Student: The site on this response regulator transcription factor from Eggerthellaceae mixes greasy and aromatic side chains with amides and charges, on helices and neighbouring loops. How does a nanobody cover the nonpolar parts without stranding the polar groups?

The target sequence is: MSAWKNLSLRRAEPPTQGGQSLETFIDQNLVAYGAARQLSKREAEVLRLVLLGKDNQNIATAMHLAPSTVKVHMHHILQKAERSNRKELIQDFWEFS

The starting nanobody is: QVQLQESGGGLVQAGGSLRLSCAASGSLSRSNLMGWYRQAPGKQRELLASIKNERNTFYADSVKDRFTISRDNAKNTVYLQINSLKPEDTAVYYCNSHNLGGGGPPPEYWGQGTQVTVSS

The two are predicted to dock like this:
């Protein structure tokens, strides 16, 4: 009757070129969030990559920074957002938006 | 883990309307970003609309006057109302979800698609 039951999505491959909605959502809300939390331009750039799921090493590579510099940016972002860790920071953005 | 299933596609004459539905099984919450895409043969998949909540929606310029996205969390369903249909709207329409609750890469889920065919 239903193709629904025969198509387990647990192992299905997604269509190509996903992620546009997530990037669009982040980009639409990042400016307002950065202003509300008084983030610098570099801090907002780091936060964008955090929201896309990058770890500090990947962020360092993407931004051409030392990993220690990314850690300093994260510390400052956390202080400005008044959050204790990366998970809480990400949740703060989703709830703001 | 979310499984998505689109429905409501079909054959329709130009100028007509359809309402596409995306039913979710599993946990779908206000933390999920829901989207509709389409892909015509030989073309790249394009984002049409997305919704997190009433104040945070997106529409592609190509469709913003004709398409409306909405969600009904009680029914665990997202809708795309597609009006004033044109032959160039012929495509497979896909529902998509991102779970925004985690600390790592947001999980992404796709439905299998529903065909919309617009005849002149």
């Amino acid at each position: 009757m239903s193709a629904w039951k025969n198509l387990s999505l647990r192992r299905a491959e997604p269509p190509t070129q996903g992620g546009q909605s997530l990037e669009t959502f982040i980009d639409q809300n990042l400016v307002a969030y950065g202003a509300a939390r008084q983030l610098s331009k570099r801090e907002a750039e780091v936060l964008r990559l955090v929201l896309l799921g990058k770890d500090n090493q990947n962020i360092a590579t993407a931004m051409h920074l030392a990993p220690s510099t990314v850690k300093v940016h994260m510390h400052h972002i956390l202080q400005k957002a008044e959050r204790s860790n990366r998970k809480e920071l990400i949740q703060d953005f989703w709830e703001f938006s | 883990q979310v499984q998505l299933q689109e429905s409501g596609g079909g054959l329709v004459q130009a100028g007509g309307s359809l309402r596409l539905s995306c039913a979710a099984s599993g946990s779908l919450s206000r933390s999920n970003l829901m989207g509709w895409y389409r892909q015509a043969p030989g073309k790249q998949r394009e984002l049409l609309a997305s919704i997190k909540n009433e104040r945070n929606t997106f529409y592609a310029d190509s469709v913003k006057d004709r398409f409306t996205i909405s969600r009904d969390n009680a029914k665990n369903t997202v809708y795309l109302q597609i009006n004033s249909l044109k032959p160039e709207d012929t495509a497979v329409y896909y529902c998509n979800s991102h779970n925004l609750g985690g600390g790592g890469p947001p999980p992404e889920y796709w439905g299998q698609g529903t065909q919309v065919t617009v005849s002149s």

Tutor: We can follow that through mutations, each made on the current lead. All structures and effects here are a model's predictions, plausible but never measured. Numbering runs sequentially along each chain, without an antibody scheme.

Student: The first design is S31Y in the binder's CDR1, where serine has no steady contact with the target. What happens?

Tutor: Predicted affinity rises, and this becomes the current lead. Y31 lies against target Q91 and W94, probably reaching surface that serine is too short to cover. The binder's K52 and L100 also gain contacts.

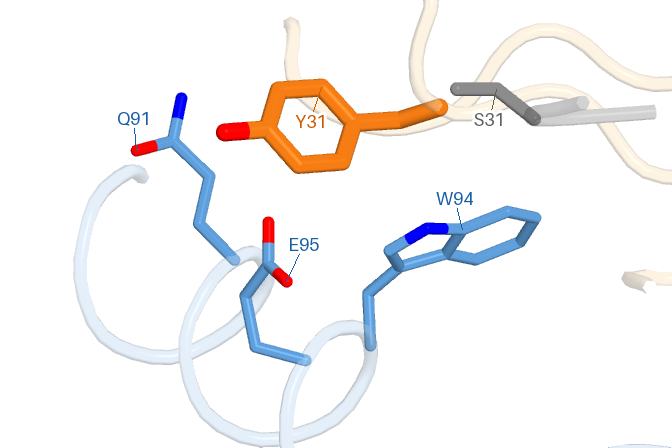
S31Y beside target Q91, W94 and E95, with the old side chain gray, the new one orange and target residues blue. Only one of the repeated predictions is pictured each time, with dashes for its possible hydrogen bonds; some don't hold up in repeat predictions, and the text doesn't count them.

Student: In CDR3, G103 hydrogen-bonds through its backbone to target R86. What does G103V do?

Tutor: It is predicted to improve binding, so the current lead now carries Y31 and V103. Valine rests against target R86 and K87, whose long side chains have nonpolar stems. The pose also shifts: binder Y31 gains a hydrogen bond to target E95, while binder N96 and H98 lose theirs to target S21. The benefit may therefore extend beyond valine's own contacts.

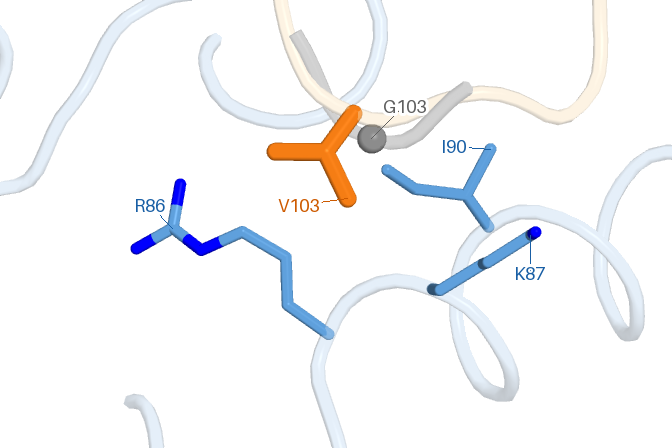
G103V with target R86, K87 and I90.

Student: Its neighbour G102 only grazes target I90. What about G102F?

Tutor: That is expected to hurt. Phenylalanine makes no more contact with I90 than glycine does, so the loop presumably carries a large hydrophobic ring with nowhere to bury it.

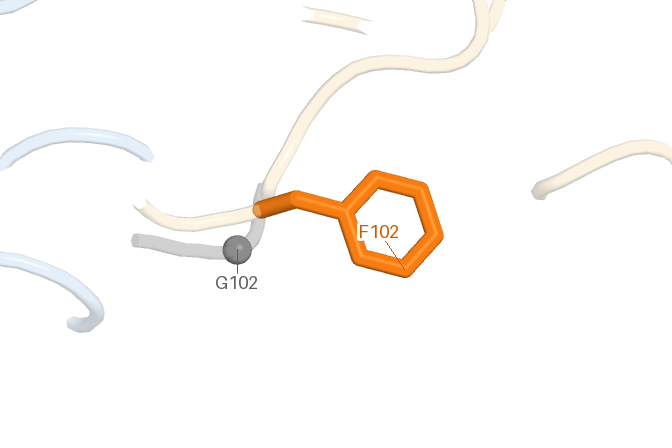
G102F, with no target residue close enough to be drawn.

Student: Back in CDR1, L33 sits against target S21, L22 and F25. How does L33D fare?

Tutor: It is predicted to be severely damaging, and the model finds no reliable pose. There are no new contacts to interpret, but this largely nonpolar patch seems to suit leucine, and burying a carboxylate there would be costly.

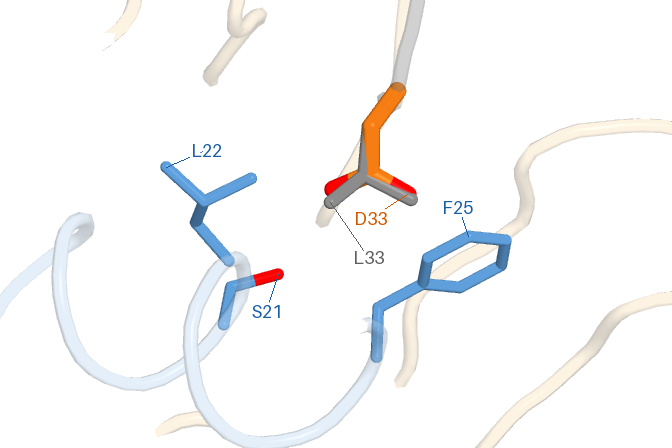
L33D laid onto the earlier design's pose, with target S21, L22 and F25.

Student: Binder Y31 now touches target Q91, W94 and E95, and hydrogen-bonds to E95. What if Y31F removes its hydroxyl?

Tutor: Predicted affinity is essentially unchanged, and the lead keeps tyrosine. Phenylalanine covers the same residues without the hydrogen bond, which suggests that the bond adds little.

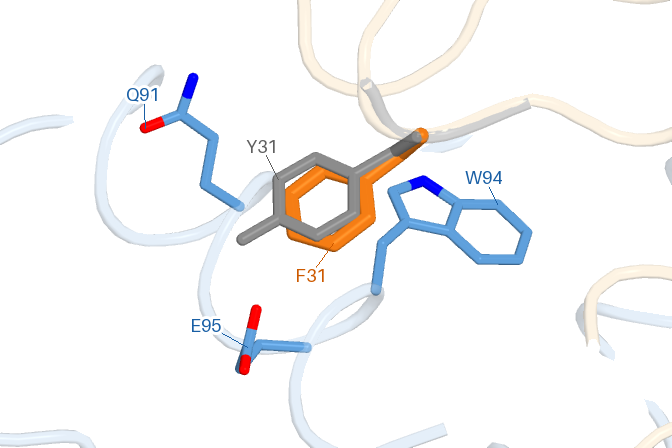
Y31F with target Q91, W94 and E95.

Student: N56 in CDR2 touches target F25 and hydrogen-bonds to N29. What follows from N56L?

Tutor: Predicted affinity falls. Leucine meets target S97 instead, and binder G101 loses its backbone hydrogen bond to target Q91. Although similar in size to asparagine, leucine cannot pair with the amide of N29, which is a likely cost.

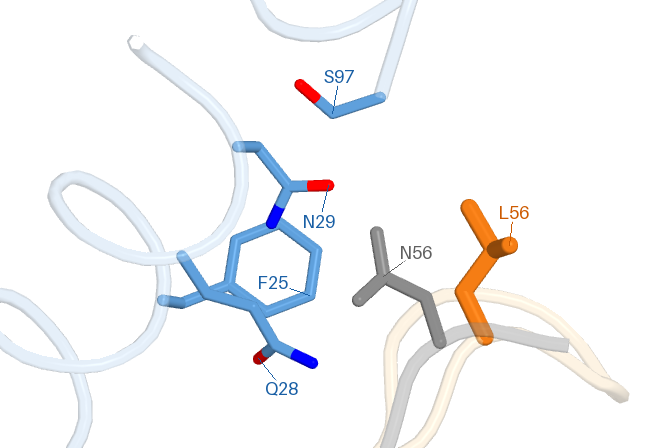
N56L with target F25, Q28, N29 and S97.

Student: In the current lead, CDR3's G101 has that backbone bond to target Q91. And G101Y?

Tutor: It is predicted to impair binding. Tyrosine touches target K87 and Q91 and hydrogen-bonds to K87, and other binder residues gain contacts too, but the backbone bond to Q91 is gone. Perhaps the loop's shape matters more here than added surface.

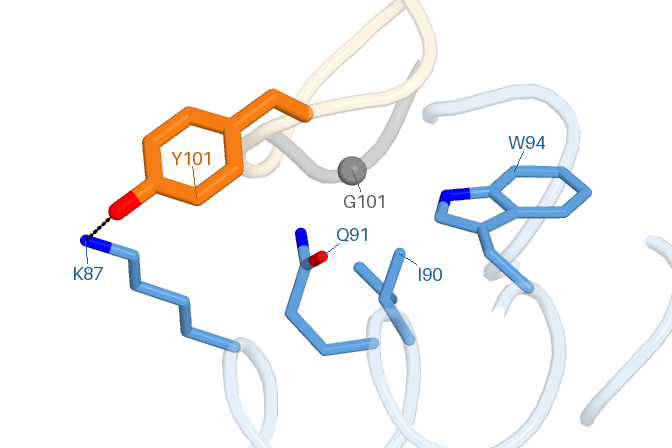
G101Y with target K87, I90, Q91 and W94.

Student: Y31L takes away the ring that lies on target Q91, W94 and E95. What is the result?

Tutor: The mutation is predicted to be tolerated, with no real gain, so Y31 stays. Leucine still reaches W94 and E95. Taken with phenylalanine, this suggests that the position needs some nonpolar bulk, aromatic or otherwise.

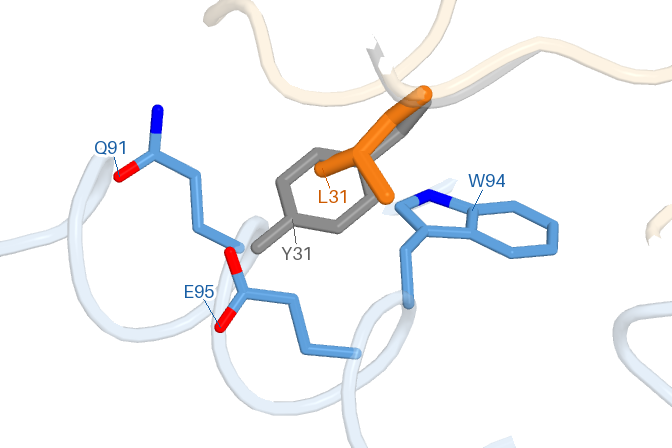
Y31L with target Q91, W94 and E95.

Student: N53 in CDR2 just brushes target S97. Does N53S matter?

Tutor: Predicted binding stays about level, and the lead is unchanged. Serine has no lasting contact with the target, but asparagine probably contributes little to begin with.

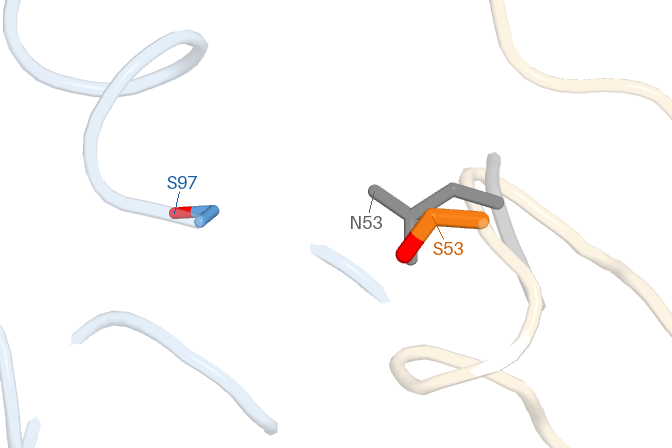
N53S with target S97.

Student: G101A adds only a methyl group to the glycine whose backbone bonds to target Q91. What does that do?

Tutor: It is expected to hurt. Alanine holds no steady target contact. Since both a small and a large side chain lose the backbone bond and fare worse, I infer that the loop needs glycine's conformational freedom here.

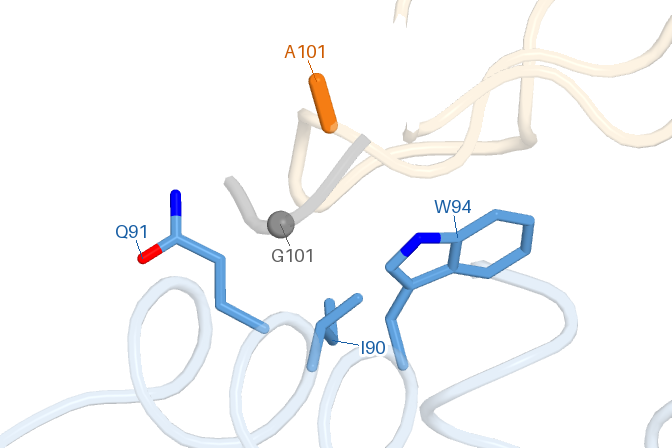
G101A with target I90, Q91 and W94.

Student: L100 in CDR3 rests on target W94. How about L100N?

Tutor: Predicted affinity hardly moves, and the lead retains leucine. Asparagine also rests on W94, so this contact apparently accepts a polar side chain of similar size.

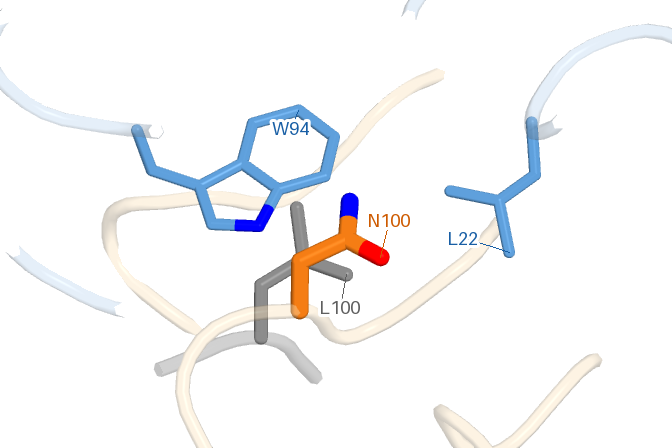
L100N with target L22 and W94.

Student: Now L33W comes with N56Q. Binder L33 touches target S21, L22 and F25, while binder N56 touches F25 and bonds to N29. How does the pair do?

Tutor: Predicted affinity falls sharply, and no dependable pose emerges. Tryptophan may be too large for leucine's space, or glutamine may overshoot N29. Both mutations enlarge a side chain, and we cannot separate their effects.

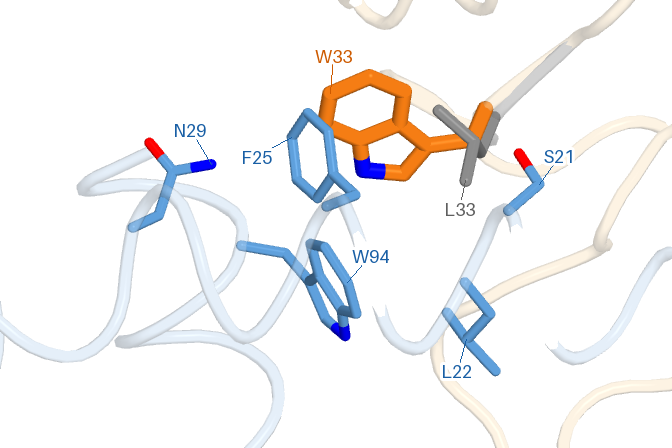
L33W laid onto the earlier design's pose, with target S21, L22, F25, N29 and W94.

Student: What about G102T with V103A? In the lead, G102 skims target I90, and V103 lies against target R86 and K87.

Tutor: Together they are predicted to impair binding greatly. T102 still only skims I90, A103 makes faint contact with R86 and I90, and binder P105 comes off target G53. Losing valine's packing is a plausible cause, though threonine could also constrain the loop.

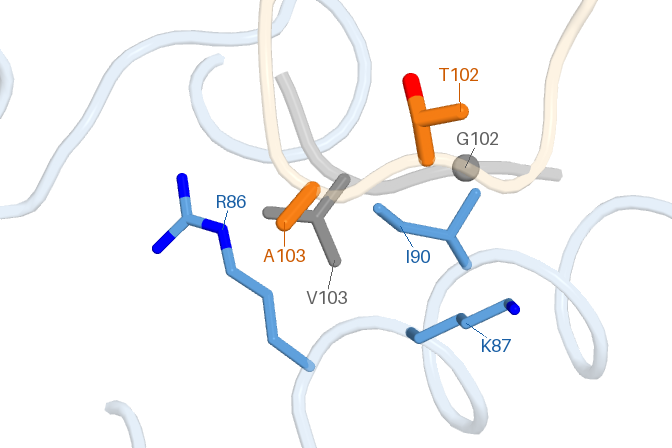
V103A and G102T with target R86, K87 and I90.

Student: K52 in CDR2 lies on target F25 and W94 and hydrogen-bonds to the W94 backbone. What does K52N change?

Tutor: It is predicted to be very damaging. Asparagine keeps F25 but loses W94, and binder N56 loses its contacts with target F25 and N29. The shorter side chain probably cannot span the two aromatic residues, and its neighbour seems to suffer with it.

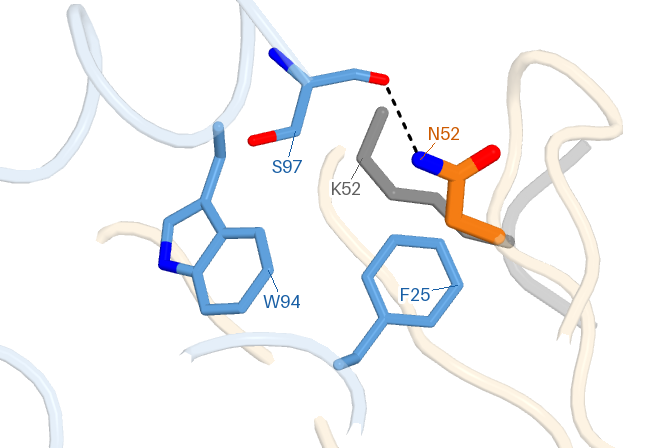
K52N with target F25, W94 and S97.

Student: F58Q and P105E come together. F58 in CDR2 touches target T24, and P105 in CDR3 touches target G53. What is predicted?

Tutor: A steep fall in predicted affinity. Q58 contacts target F25 and Q28 instead, E105 scarcely meets L52 and G53, and binder G101 loses its bond to target Q91. Both mutations replace nonpolar rings with flexible polar groups, which may weaken packing, but either could be responsible.

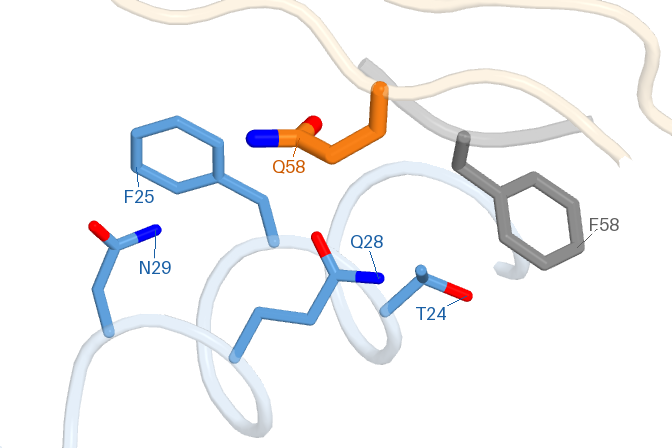
F58Q with target T24, F25, Q28 and N29.

Student: Binder P105 sits on target G53, and binder P106 on target L22. What if they become P105G and P106G?

Tutor: The pair is expected to hurt. Neither glycine keeps a steady contact, and the pose shifts, costing contacts at binder Y31, G101 and V103. The prolines probably stiffen CDR3 as well as covering the target, though their individual shares are unknown.

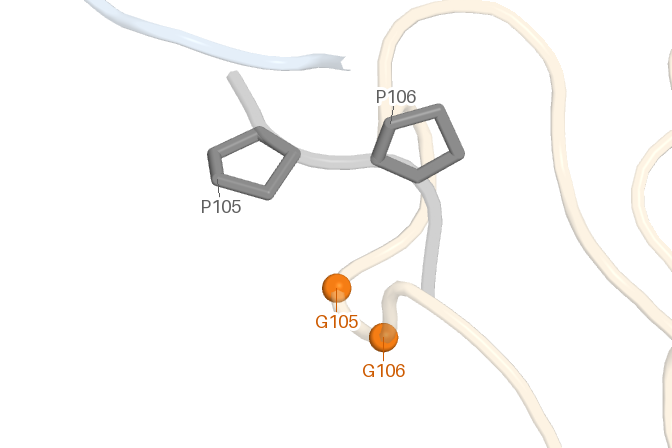
P105G and P106G, with the old binder laid onto the new pose and no target residue close enough to be drawn.

Student: Consider K52L with N96Y. Binder K52 spans target F25 and W94 and bonds to the W94 backbone, while N96 in CDR3 has no steady contact in the current lead. How do they fare?

Tutor: They are predicted to be tolerated, leaving the lead as it is. L52 touches target F25, W94 and S97, and Y96 packs against and hydrogen-bonds to target S21. Leucine keeps the W94 contact that asparagine loses, so nonpolar contact with both rings may matter more than charge. However, Y96 could be offsetting a loss at position 52.

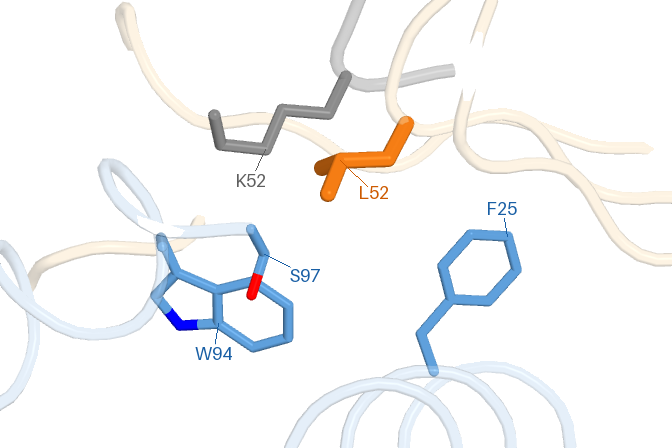
K52L with target F25, W94 and S97.

Student: What about V103D with G104P? Binder V103 lies against target R86 and K87, and binder G104 barely reaches target G53.

Tutor: Predicted affinity falls. D103 forms a salt bridge with R86 and touches I90, while P104 remains marginal at G53. Binder P105 gains contacts, but Y31 and P106 lose some. An exposed salt bridge may not repay the cost of shedding water, or proline may distort the loop.

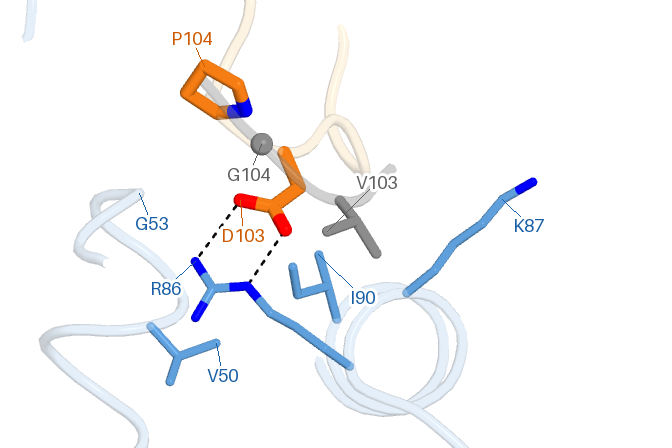
V103D and G104P with target V50, G53, R86, K87 and I90.

Student: And G102R with G104T? These binder glycines have only glancing contact with target I90 and G53, respectively.

Tutor: The pair is predicted to be advantageous and becomes the current lead. R102 lies against target K87, and T104 against target L51 and I90. Binder N96 regains its bond to target S21, and framework Y37 and R45 gain contacts, although Y31 loses Q91, W94 and its bond to E95. Threonine's methyl group plausibly suits the nonpolar patch, and arginine probably packs through its stem, since its charge matches lysine's. Neither mutation alone can be credited.

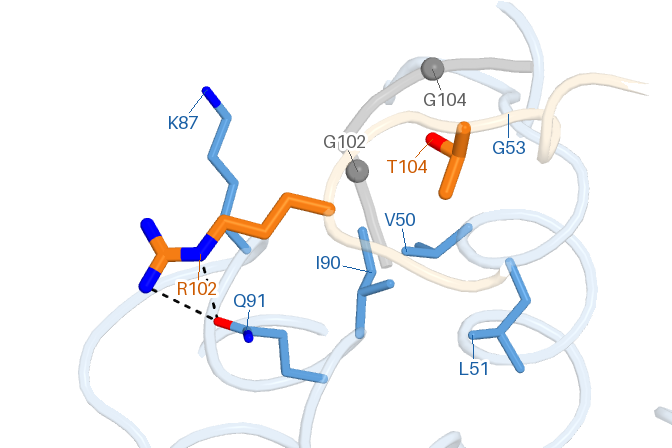
G104T and G102R with target V50, L51, G53, K87, I90 and Q91.

Student: Which design is best overall?

Tutor: This last one, carrying S31Y, G102R, G103V and G104T. Its predicted binding is far better than that of the starting design, and the modelled interface is confident.

Its sequence is: QVQLQESGGGLVQAGGSLRLSCAASGSLSRYNLMGWYRQAPGKQRELLASIKNERNTFYADSVKDRFTISRDNAKNTVYLQINSLKPEDTAVYYCNSHNLGRVTPPPEYWGQGTQVTVSS

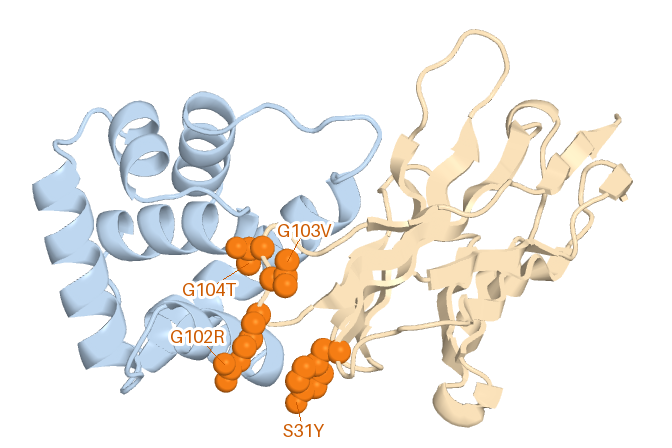
The final complex, with the target pale blue, the binder pale orange and side chains that differ from the start as orange spheres.

Student: What does this target want from a binder?

Tutor: The predictions favor nonpolar coverage of target L22, F25 and W94, with polar partners alongside. On the binder, that means leucine at 33, a side chain at 52 that spans F25 and W94, and asparagine at 56 to pair with target N29. Position 31 favors some bulk, with tyrosine, phenylalanine and leucine about equal. F58 and the prolines at 105 and 106 seem worth keeping, though they change only in pairs. Framework Y37, R45, L47 and W110 contact the target's stretch from Q17 to S21 but are untested.

In CDR3, the predictions favor glycine at 101, followed by R102, V103 and T104 facing target K87, L51 and I90. Valine helps when introduced, although it has no steady contact in the final model. Positions 53 and 100 accept the polar replacements tried.

They argue against a negative charge at 33, asparagine at 52, leucine at 56, a side chain at 101 and phenylalanine at 102. A new hydrogen bond or salt bridge does not ensure better predicted binding, so judge it alongside the packing and backbone contacts that are given up.